Researcher: The target is the UPF0173 metal-dependent hydrolase ACP_3152: MANLKGASVTWLGHSTVLVTTPKGTNILIDPFIEQNPKFPRDYKFPEKIDLILVTHGHFDHTADVLPMAKKYNAPVVATFELAAFFQSKGAENTVGMNIGGTFRHADVAVTQTEARHTSGIQDGDKFVYGGVPTGFVLTIDNGPVLYHSGDTTVFSDMQLIRDLYAPEFGMLPIGDHYTMGPKAAALAVKYLGIKEVLPLHFGTWPPLVGRPEELEKHLAGAGVAVHKVEPGTTLH

The starting minibinder is: MRYVTRELVREAAREAGLEDDPRLGRPAAGMPEQSPVPVEDFERWLDELPAGRAERRVARAARRLIRRLR

Predicted complex (target, then binder):
Amino acid sequence: MANLKGASVTWLGHSTVLVTTPKGTNILIDPFIEQNPKFPRDYKFPEKIDLILVTHGHFDHTADVLPMAKKYNAPVVATFELAAFFQSKGAENTVGMNIGGTFRHADVAVTQTEARHTSGIQDGDKFVYGGVPTGFVLTIDNGPVLYHSGDTTVFSDMQLIRDLYAPEFGMLPIGDHYTMGPKAAALAVKYLGIKEVLPLHFGTWPPLVGRPEELEKHLAGAGVAVHKVEPGTTLH
Amino acid sequence: MRYVTRELVREAAREAGLEDDPRLGRPAAGMPEQSPVPVEDFERWLDELPAGRAERRVARAARRLIRRLR
Repeated sequence: MANLKGASVTWLGHSTVLVTTPKGTNILIDPFIEQNPKFPRDYKFPEKIDLILVTHGHFDHTADVLPMAKKYNAPVVATFELAAFFQSKGAENTVGMNIGGTFRHADVAVTQTEARHTSGIQDGDKFVYGGVPTGFVLTIDNGPVLYHSGDTTVFSDMQLIRDLYAPEFGMLPIGDHYTMGPKAAALAVKYLGIKEVLPLHFGTWPPLVGRPEELEKHLAGAGVAVHKVEPGTTLH
Repeated sequence: MRYVTRELVREAAREAGLEDDPRLGRPAAGMPEQSPVPVEDFERWLDELPAGRAERRVARAARRLIRRLR
């Protein structure tokens, strides 16, 4: 179905994704596991996780960052402020970066991108500033260029992401209500110039009513593969 | 116009004996109160839950509760 040039992408429900590079580097994005209604209950993670990437401060993207970072002794990559928050909560290894910056780890370059959302952290009975919302471009040595948008709506500067990085495979929210729905996501696909898309952030809870079939209809004739898969599916 | 809220999900989990299930019995902590949804969208969500004993029990309880709201 996909052609990921020796890399793989595993959708674990909502916005949680595991990326494995051709050399076996494992990158976990937005870990939401224990309370994720869509997480496949029998899924087993690999023995190592080399990086954890966090797009923004909302609970449905951060809930399992600390236990996963501890279990795998994995660095947590986020905006400066969000990384500082995780450090203050006991993460032993954090990489604070920001929009437009690139951090290299082994065979992958991780670039942090703009997103149009919010990023407040619920900490007890108050919201703490969690930096700005972001996405990530993964430029994999001898592999594909992948884009995980985080939570966002479509924005015209996605064309800058296309021009700078030329992502081949996109992971985009379509659930509506808290993010863009399928119509806006179809425009995002066109602005990004991607030819393959894995829909994210839909159907996790009842208000998230956007669905991959609607995205596919809006992209009819555009030559874009919409990956309509179940959580736990690995794309190659 | 027929709408349901997250209180119906919590009640369904209680009736199914799953109020402590982290995925079904408790809404995600730190999430804002979910907006009411049309019953049709909620029933679609129930149909799309993973195939599992816990999910089927909550779905059955939720459908019973929807019938009682008439």

Modeller: Every complex here is a model, so structures and binding outcomes alike are predicted, not measured.

Researcher: The first mutant is E33K+D41G+W45F. Binder Glu33 grazes target Tyr178, and binder Asp41 meets target Val209. Binder Trp45 hydrogen-bonds to the target's Gly203 and Thr204 backbone and rests against its Trp205 and Pro206. I can only afford improvements. Does this qualify?

Modeller: It doesn't; predicted binding goes down. No reliable pose emerges. Phenylalanine lacks tryptophan's hydrogen-bond donor, which may contribute.

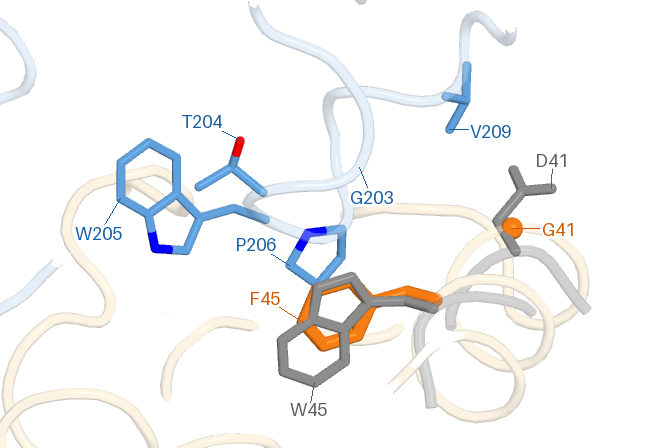
W45F and D41G near target Gly203 to Pro206 and Val209, with old side chains gray, new ones orange and target residues blue. Each close-up shows one of several predicted models, with close polar atoms joined by dashes; the discussion ignores those that don't recur across predictions.

Researcher: Binder Leu24 and Gly30 brush target Arg41 and Gln122, respectively. Would L24Y+G30M be worth keeping?

Modeller: Yes, predicted binding improves, making this the running best. In a shifted pose, the tyrosine meets target Pro37, while the methionine touches target Trp205 and makes a backbone hydrogen bond to target Tyr178. Binder Arg44 gains a salt bridge with target Glu213. These gains apparently outweigh contacts lost elsewhere.

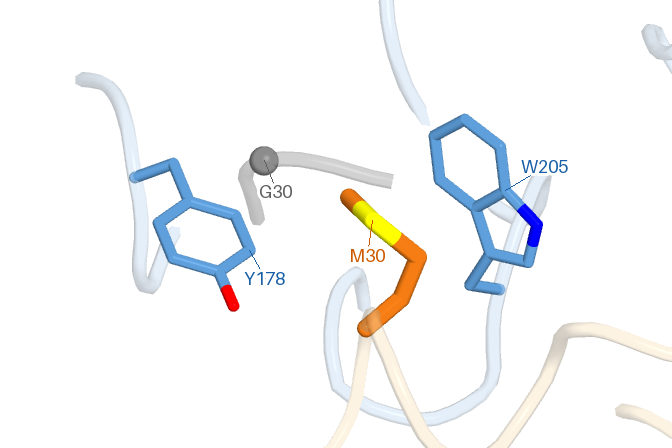
G30M near target Tyr178 and Trp205, with the old binder overlaid on the new pose.

Researcher: Would P50D+E55K make the binder better? Its Pro50 skims target Pro37, and its Glu55 forms a salt bridge with target Arg41.

Modeller: Probably not; it looks worse, with no dependable placement. Lysine may repel the arginine that glutamate attracts.

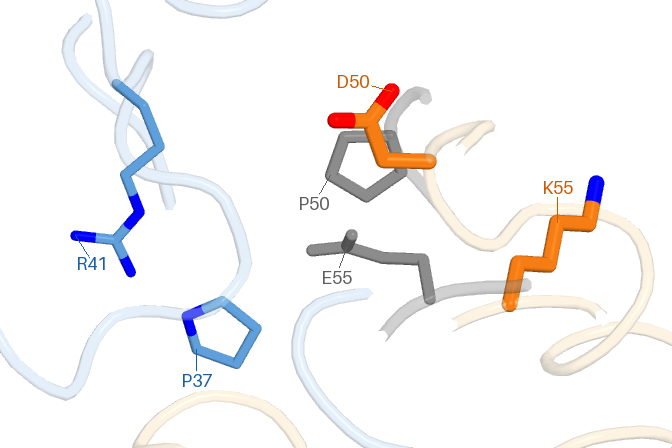
E55K and P50D beside target Pro37 and Arg41.

Researcher: Binder Arg23 hydrogen-bonds to target Glu34's backbone and lies along target Gln35 to Pro37. Binder Glu48 has a backbone hydrogen bond with target Lys38 and a salt bridge with target Arg211. Does R23Q+E48D merit my budget?

Modeller: It doesn't; computed binding falls. The pose is uncertain, but the shorter side chains may not reach their partners.

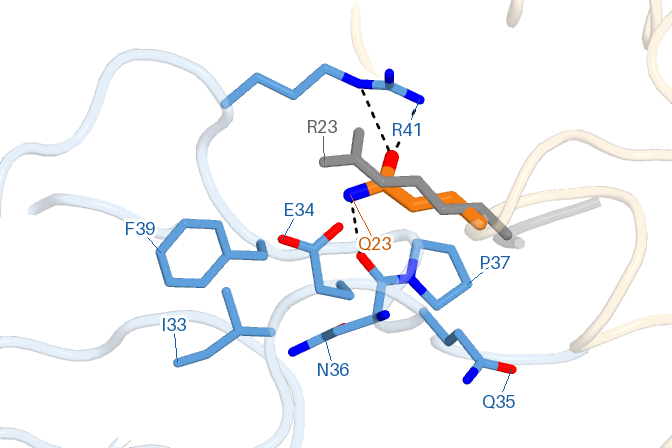
R23Q beside target Glu34 to Pro37 and Arg41.

Researcher: R23Y+F42V+W45Y replaces that same binder arginine, plus binder Phe42 and Trp45, which both touch target Pro206. Is it worth adopting?

Modeller: No, predicted binding declines sharply, leaving no convincing pose. Smaller residues may cover the target proline poorly, though losing the arginine could also matter.

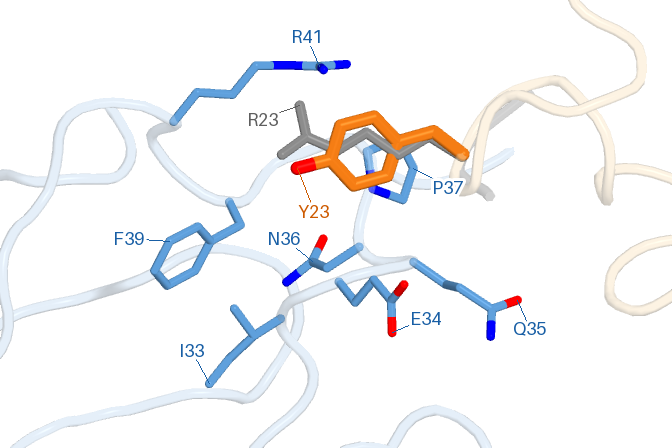
R23Y beside target Glu34 to Pro37 and Arg41.

Researcher: Would M30V+A54E help? Binder Met30 contacts target Tyr178 and Trp205, while binder Ala54 grazes target Arg41.

Modeller: Probably not; it looks worse. Its placement is unresolved, but short, branched valine may suit the helix less well and fall short of the target tryptophan.

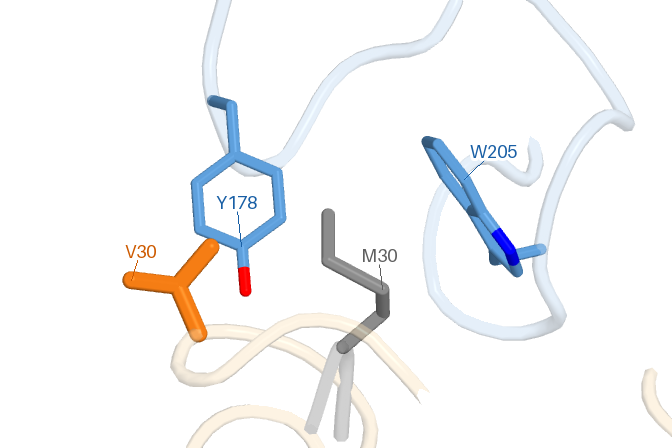
M30V near target Tyr178 and Trp205, with the mutant overlaid on the earlier pose.

Researcher: Binder Ala29 and Ala51 currently lack steady target contacts. Does A29F+A51P qualify as an improvement?

Modeller: It qualifies; predicted binding goes up, and it becomes the running best. The phenylalanine lightly touches target Trp205 and Pro206, while the proline makes no lasting contact. So little new contact hardly explains the gain.

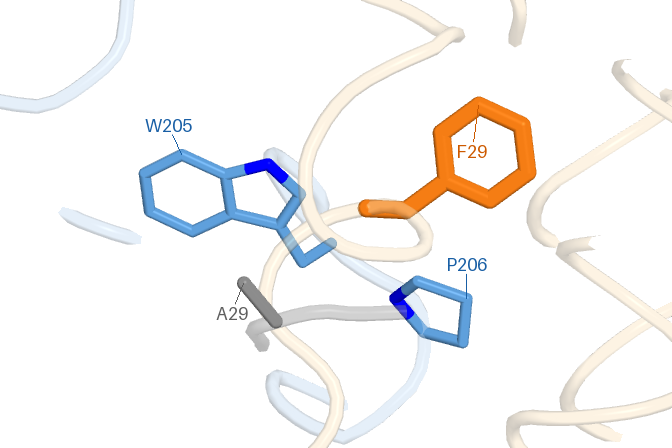
A29F near target Trp205 and Pro206, with the old binder overlaid on the new pose.

Researcher: Binder Trp45 still hydrogen-bonds to the target's Gly203 and Thr204 backbone and covers its Trp205 and Pro206, while binder Glu48 engages target Lys38 and Arg211. Would W45I+E48V be worth keeping?

Modeller: No, predicted binding declines greatly, and no trustworthy pose remains. Isoleucine's side chain cannot donate hydrogen bonds and valine cannot form a salt bridge, so the mutant may lose two anchors at once.

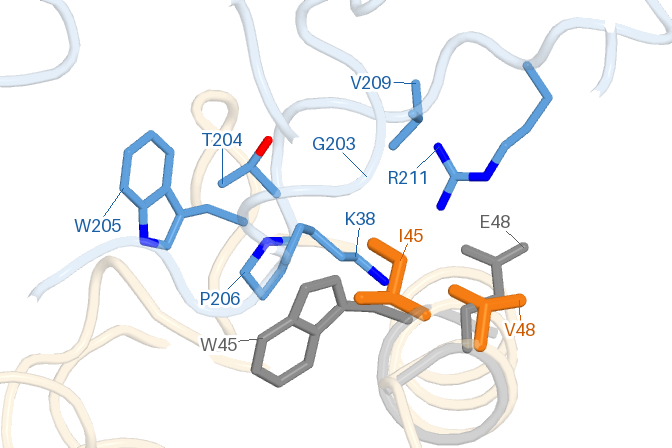
W45I and E48V near target Lys38, Gly203 to Pro206, Val209 and Arg211, with the mutant overlaid on the earlier pose.

Researcher: Binder Ser35 brushes target His177, and binder Glu55 now has no stable partner. Would S35G+E55P make a better binder?

Modeller: Probably not; modelled binding looks worse. Neither replacement engages the target, and binder Pro32 stops resting against target Tyr178. Glycine may loosen its loop, or proline may disturb its helix.

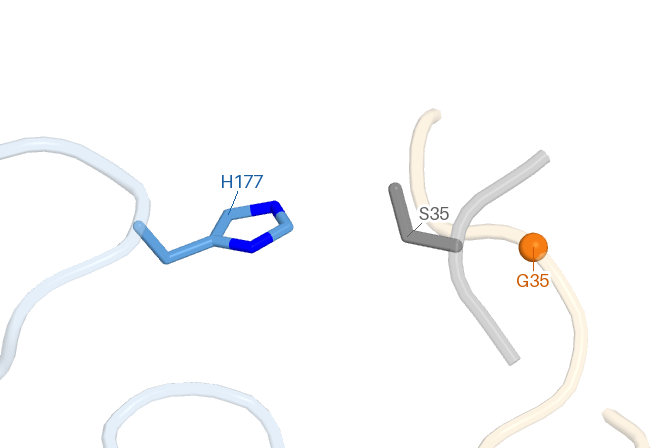
S35G near target His177.

Researcher: Does P22A+M31A+F42I earn a place in my budget? Binder Pro22 touches target Glu34 and Gln35, binder Met31 target Pro206 and Pro207, and binder Phe42 target Pro206.

Modeller: It doesn't; predicted binding is about flat, so the running best stays. Both alanines give up contact, while isoleucine still meets target Pro206, perhaps an adequate hydrophobic substitute. Binder Met30 trades target Trp205 for Gln122.

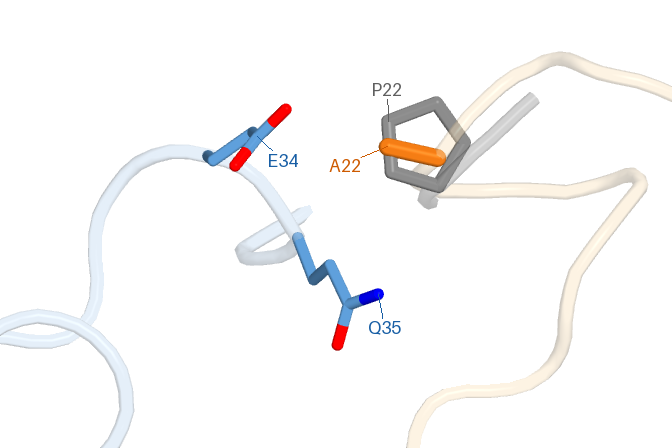
P22A beside target Glu34 and Gln35.

Researcher: Neither binder Glu33, in a loop, nor Val58, in the fourth helix, steadily touches the target now. Is E33L+V58L worth adopting?

Modeller: Yes, predicted binding rises, giving a new running best. The pose shifts, with binder Leu33 against target Pro206 and Pro207, plausibly a good nonpolar match. Binder Pro32 gains contact with target Phe59 and a backbone hydrogen bond to target Tyr178. Binder Leu58 finds no partner, but could contribute indirectly.

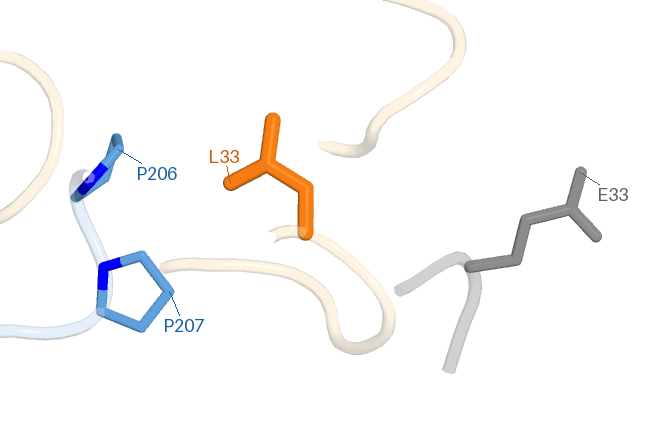
E33L near target Pro206 and Pro207, with the old binder overlaid on the new pose.

Researcher: Binder Leu8 and Glu15, in the first helix, and Arg26, in a loop, lack consistent target contacts. Would L8F+E15R+R26A improve things?

Modeller: Probably, yes; computed binding improves, and this becomes the running best. Only the alanine reaches the target, just brushing its Gln35, so contacts leave the gain unexplained.

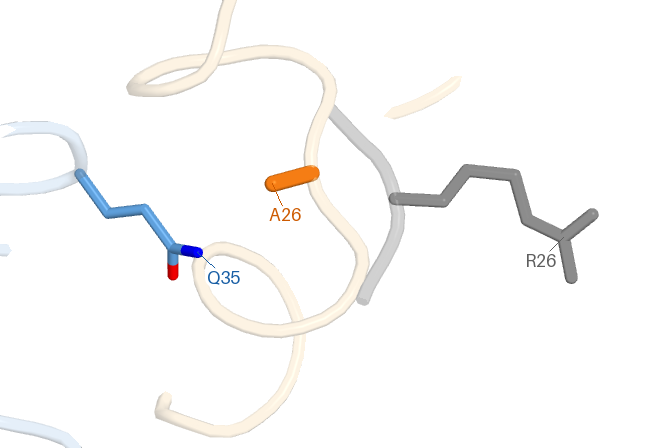
R26A near target Gln35.

Researcher: Does P32G+V37F+W45A qualify for my budget? Binder Pro32 contacts target Phe59, Tyr178 and Trp205, binder Val37 meets target Pro206 and Pro207, and binder Trp45 retains its original contacts.

Modeller: It doesn't; predicted binding goes down. Glycine keeps only the backbone bond to target Tyr178, phenylalanine meets both target prolines, and alanine touches only target Pro206. Lost ring packing and tryptophan hydrogen bonds are plausible causes.

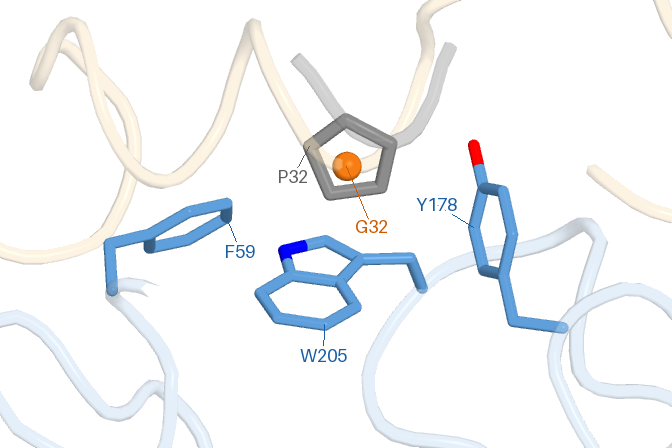
P32G near target Phe59, Tyr178 and Trp205.

Researcher: P32V+W45Y replaces the same binder proline and tryptophan, both against target Trp205. Would it be worth keeping?

Modeller: No, predicted binding drops. Valine preserves the proline's contacts. Tyrosine lies against target Thr204 to Pro206 without hydrogen-bonding to the backbone, suggesting that aromatic bulk alone is insufficient, although valine may also loosen the binder loop.

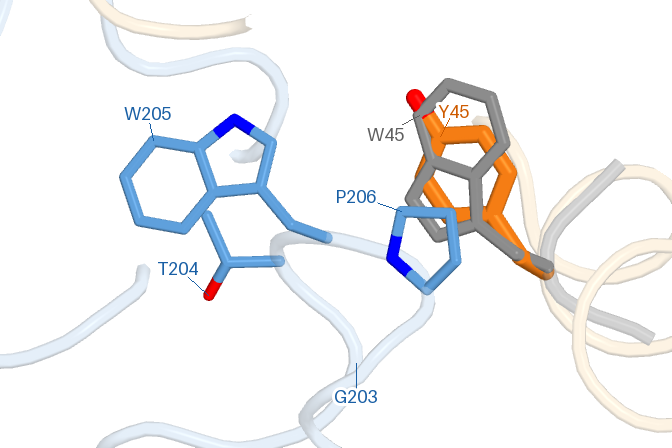
W45Y beside target Gly203 to Pro206.

Researcher: Would R23H+P32E+R44I make the binder better? Binder Arg23 lines target Gln35 to Pro37 and Arg41, binder Pro32 sits among the target's aromatics, and binder Arg44 touches the like-charged target Arg211.

Modeller: Probably not; predicted binding looks far worse, although histidine hydrogen-bonds to target Arg41 and the Glu34 backbone. Glutamate bonds to target Tyr178 but loses target Phe59, which binder Met31 also leaves, and isoleucine scarcely reaches target Arg211. Placing a charge among aromatics may be costly.

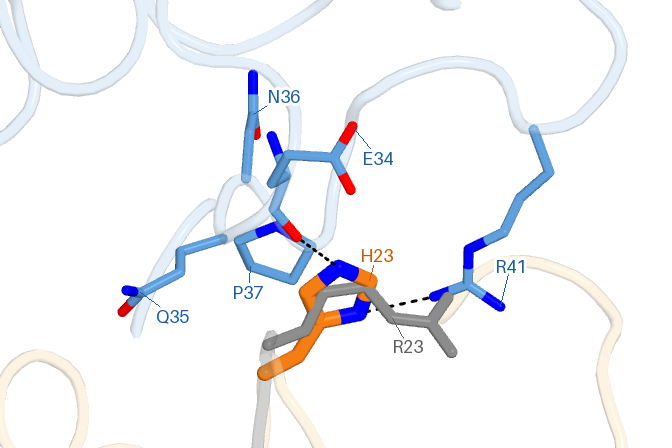
R23H beside target Glu34 to Pro37 and Arg41.

Researcher: Does R23W+P32M qualify as an improvement? Binder Arg23 and Pro32 start with those same contacts.

Modeller: It doesn't; modelled binding falls steeply. Tryptophan hydrogen-bonds to the target's Glu34 and Asn36 backbone, and methionine contacts target Asp60, Tyr178 and Trp205, but not Phe59. Binder Tyr24 loses target Pro37, and binder Glu48 loses its bond to target Lys38. The added bulk may displace useful contacts.

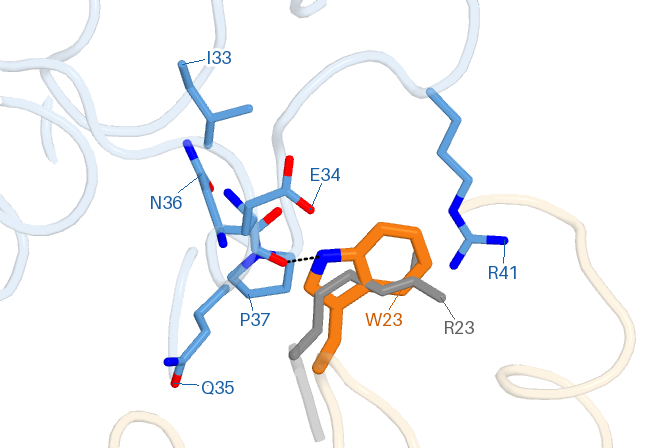
R23W beside target Ile33 to Pro37 and Arg41.

Researcher: Which design is best overall?

Modeller: The one combining L24Y+G30M, A29F+A51P, E33L+V58L and L8F+E15R+R26A, predicted to bind far better than the start, with a confidently modelled interface: MRYVTREFVREAARRAGLEDDPRYGAPAFMMPLQSPVPVEDFERWLDELPPGRAERRLARAARRLIRRLR

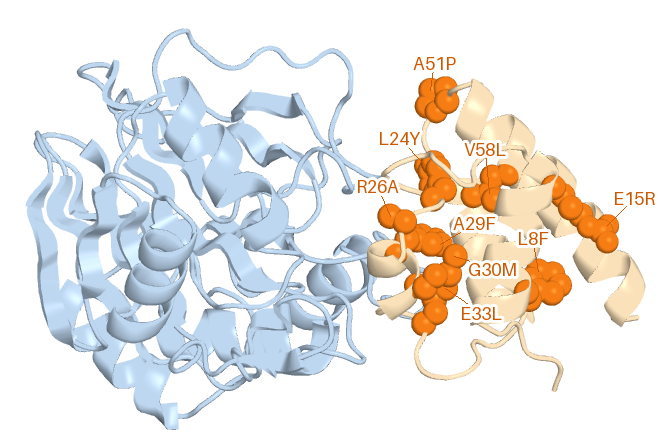
The final complex, with the target pale blue, the binder pale orange and side chains differing from the start as orange spheres.

Researcher: What does this target want from a binder?

Modeller: The predictions favor nonpolar cover over target Trp205, Pro206 and Pro207, supplied by binder Phe29, Leu33, Val37, Phe42 and Trp45, whose indole also donates hydrogen bonds to the target backbone. They favor compact binder Pro32 among target Phe59, Tyr178 and Trp205, binder Arg23 and Tyr24 along the target loop around Pro37, and acidic binder Glu48 opposite target Arg211.

Every mutant replacing binder Arg23, Pro32, Trp45 or Glu48 is predicted to bind worse, though none isolates a single swap. The models therefore suggest keeping those residues, avoiding charge or extra bulk at binder position 32, and not sacrificing existing packing for extra hydrogen bonds.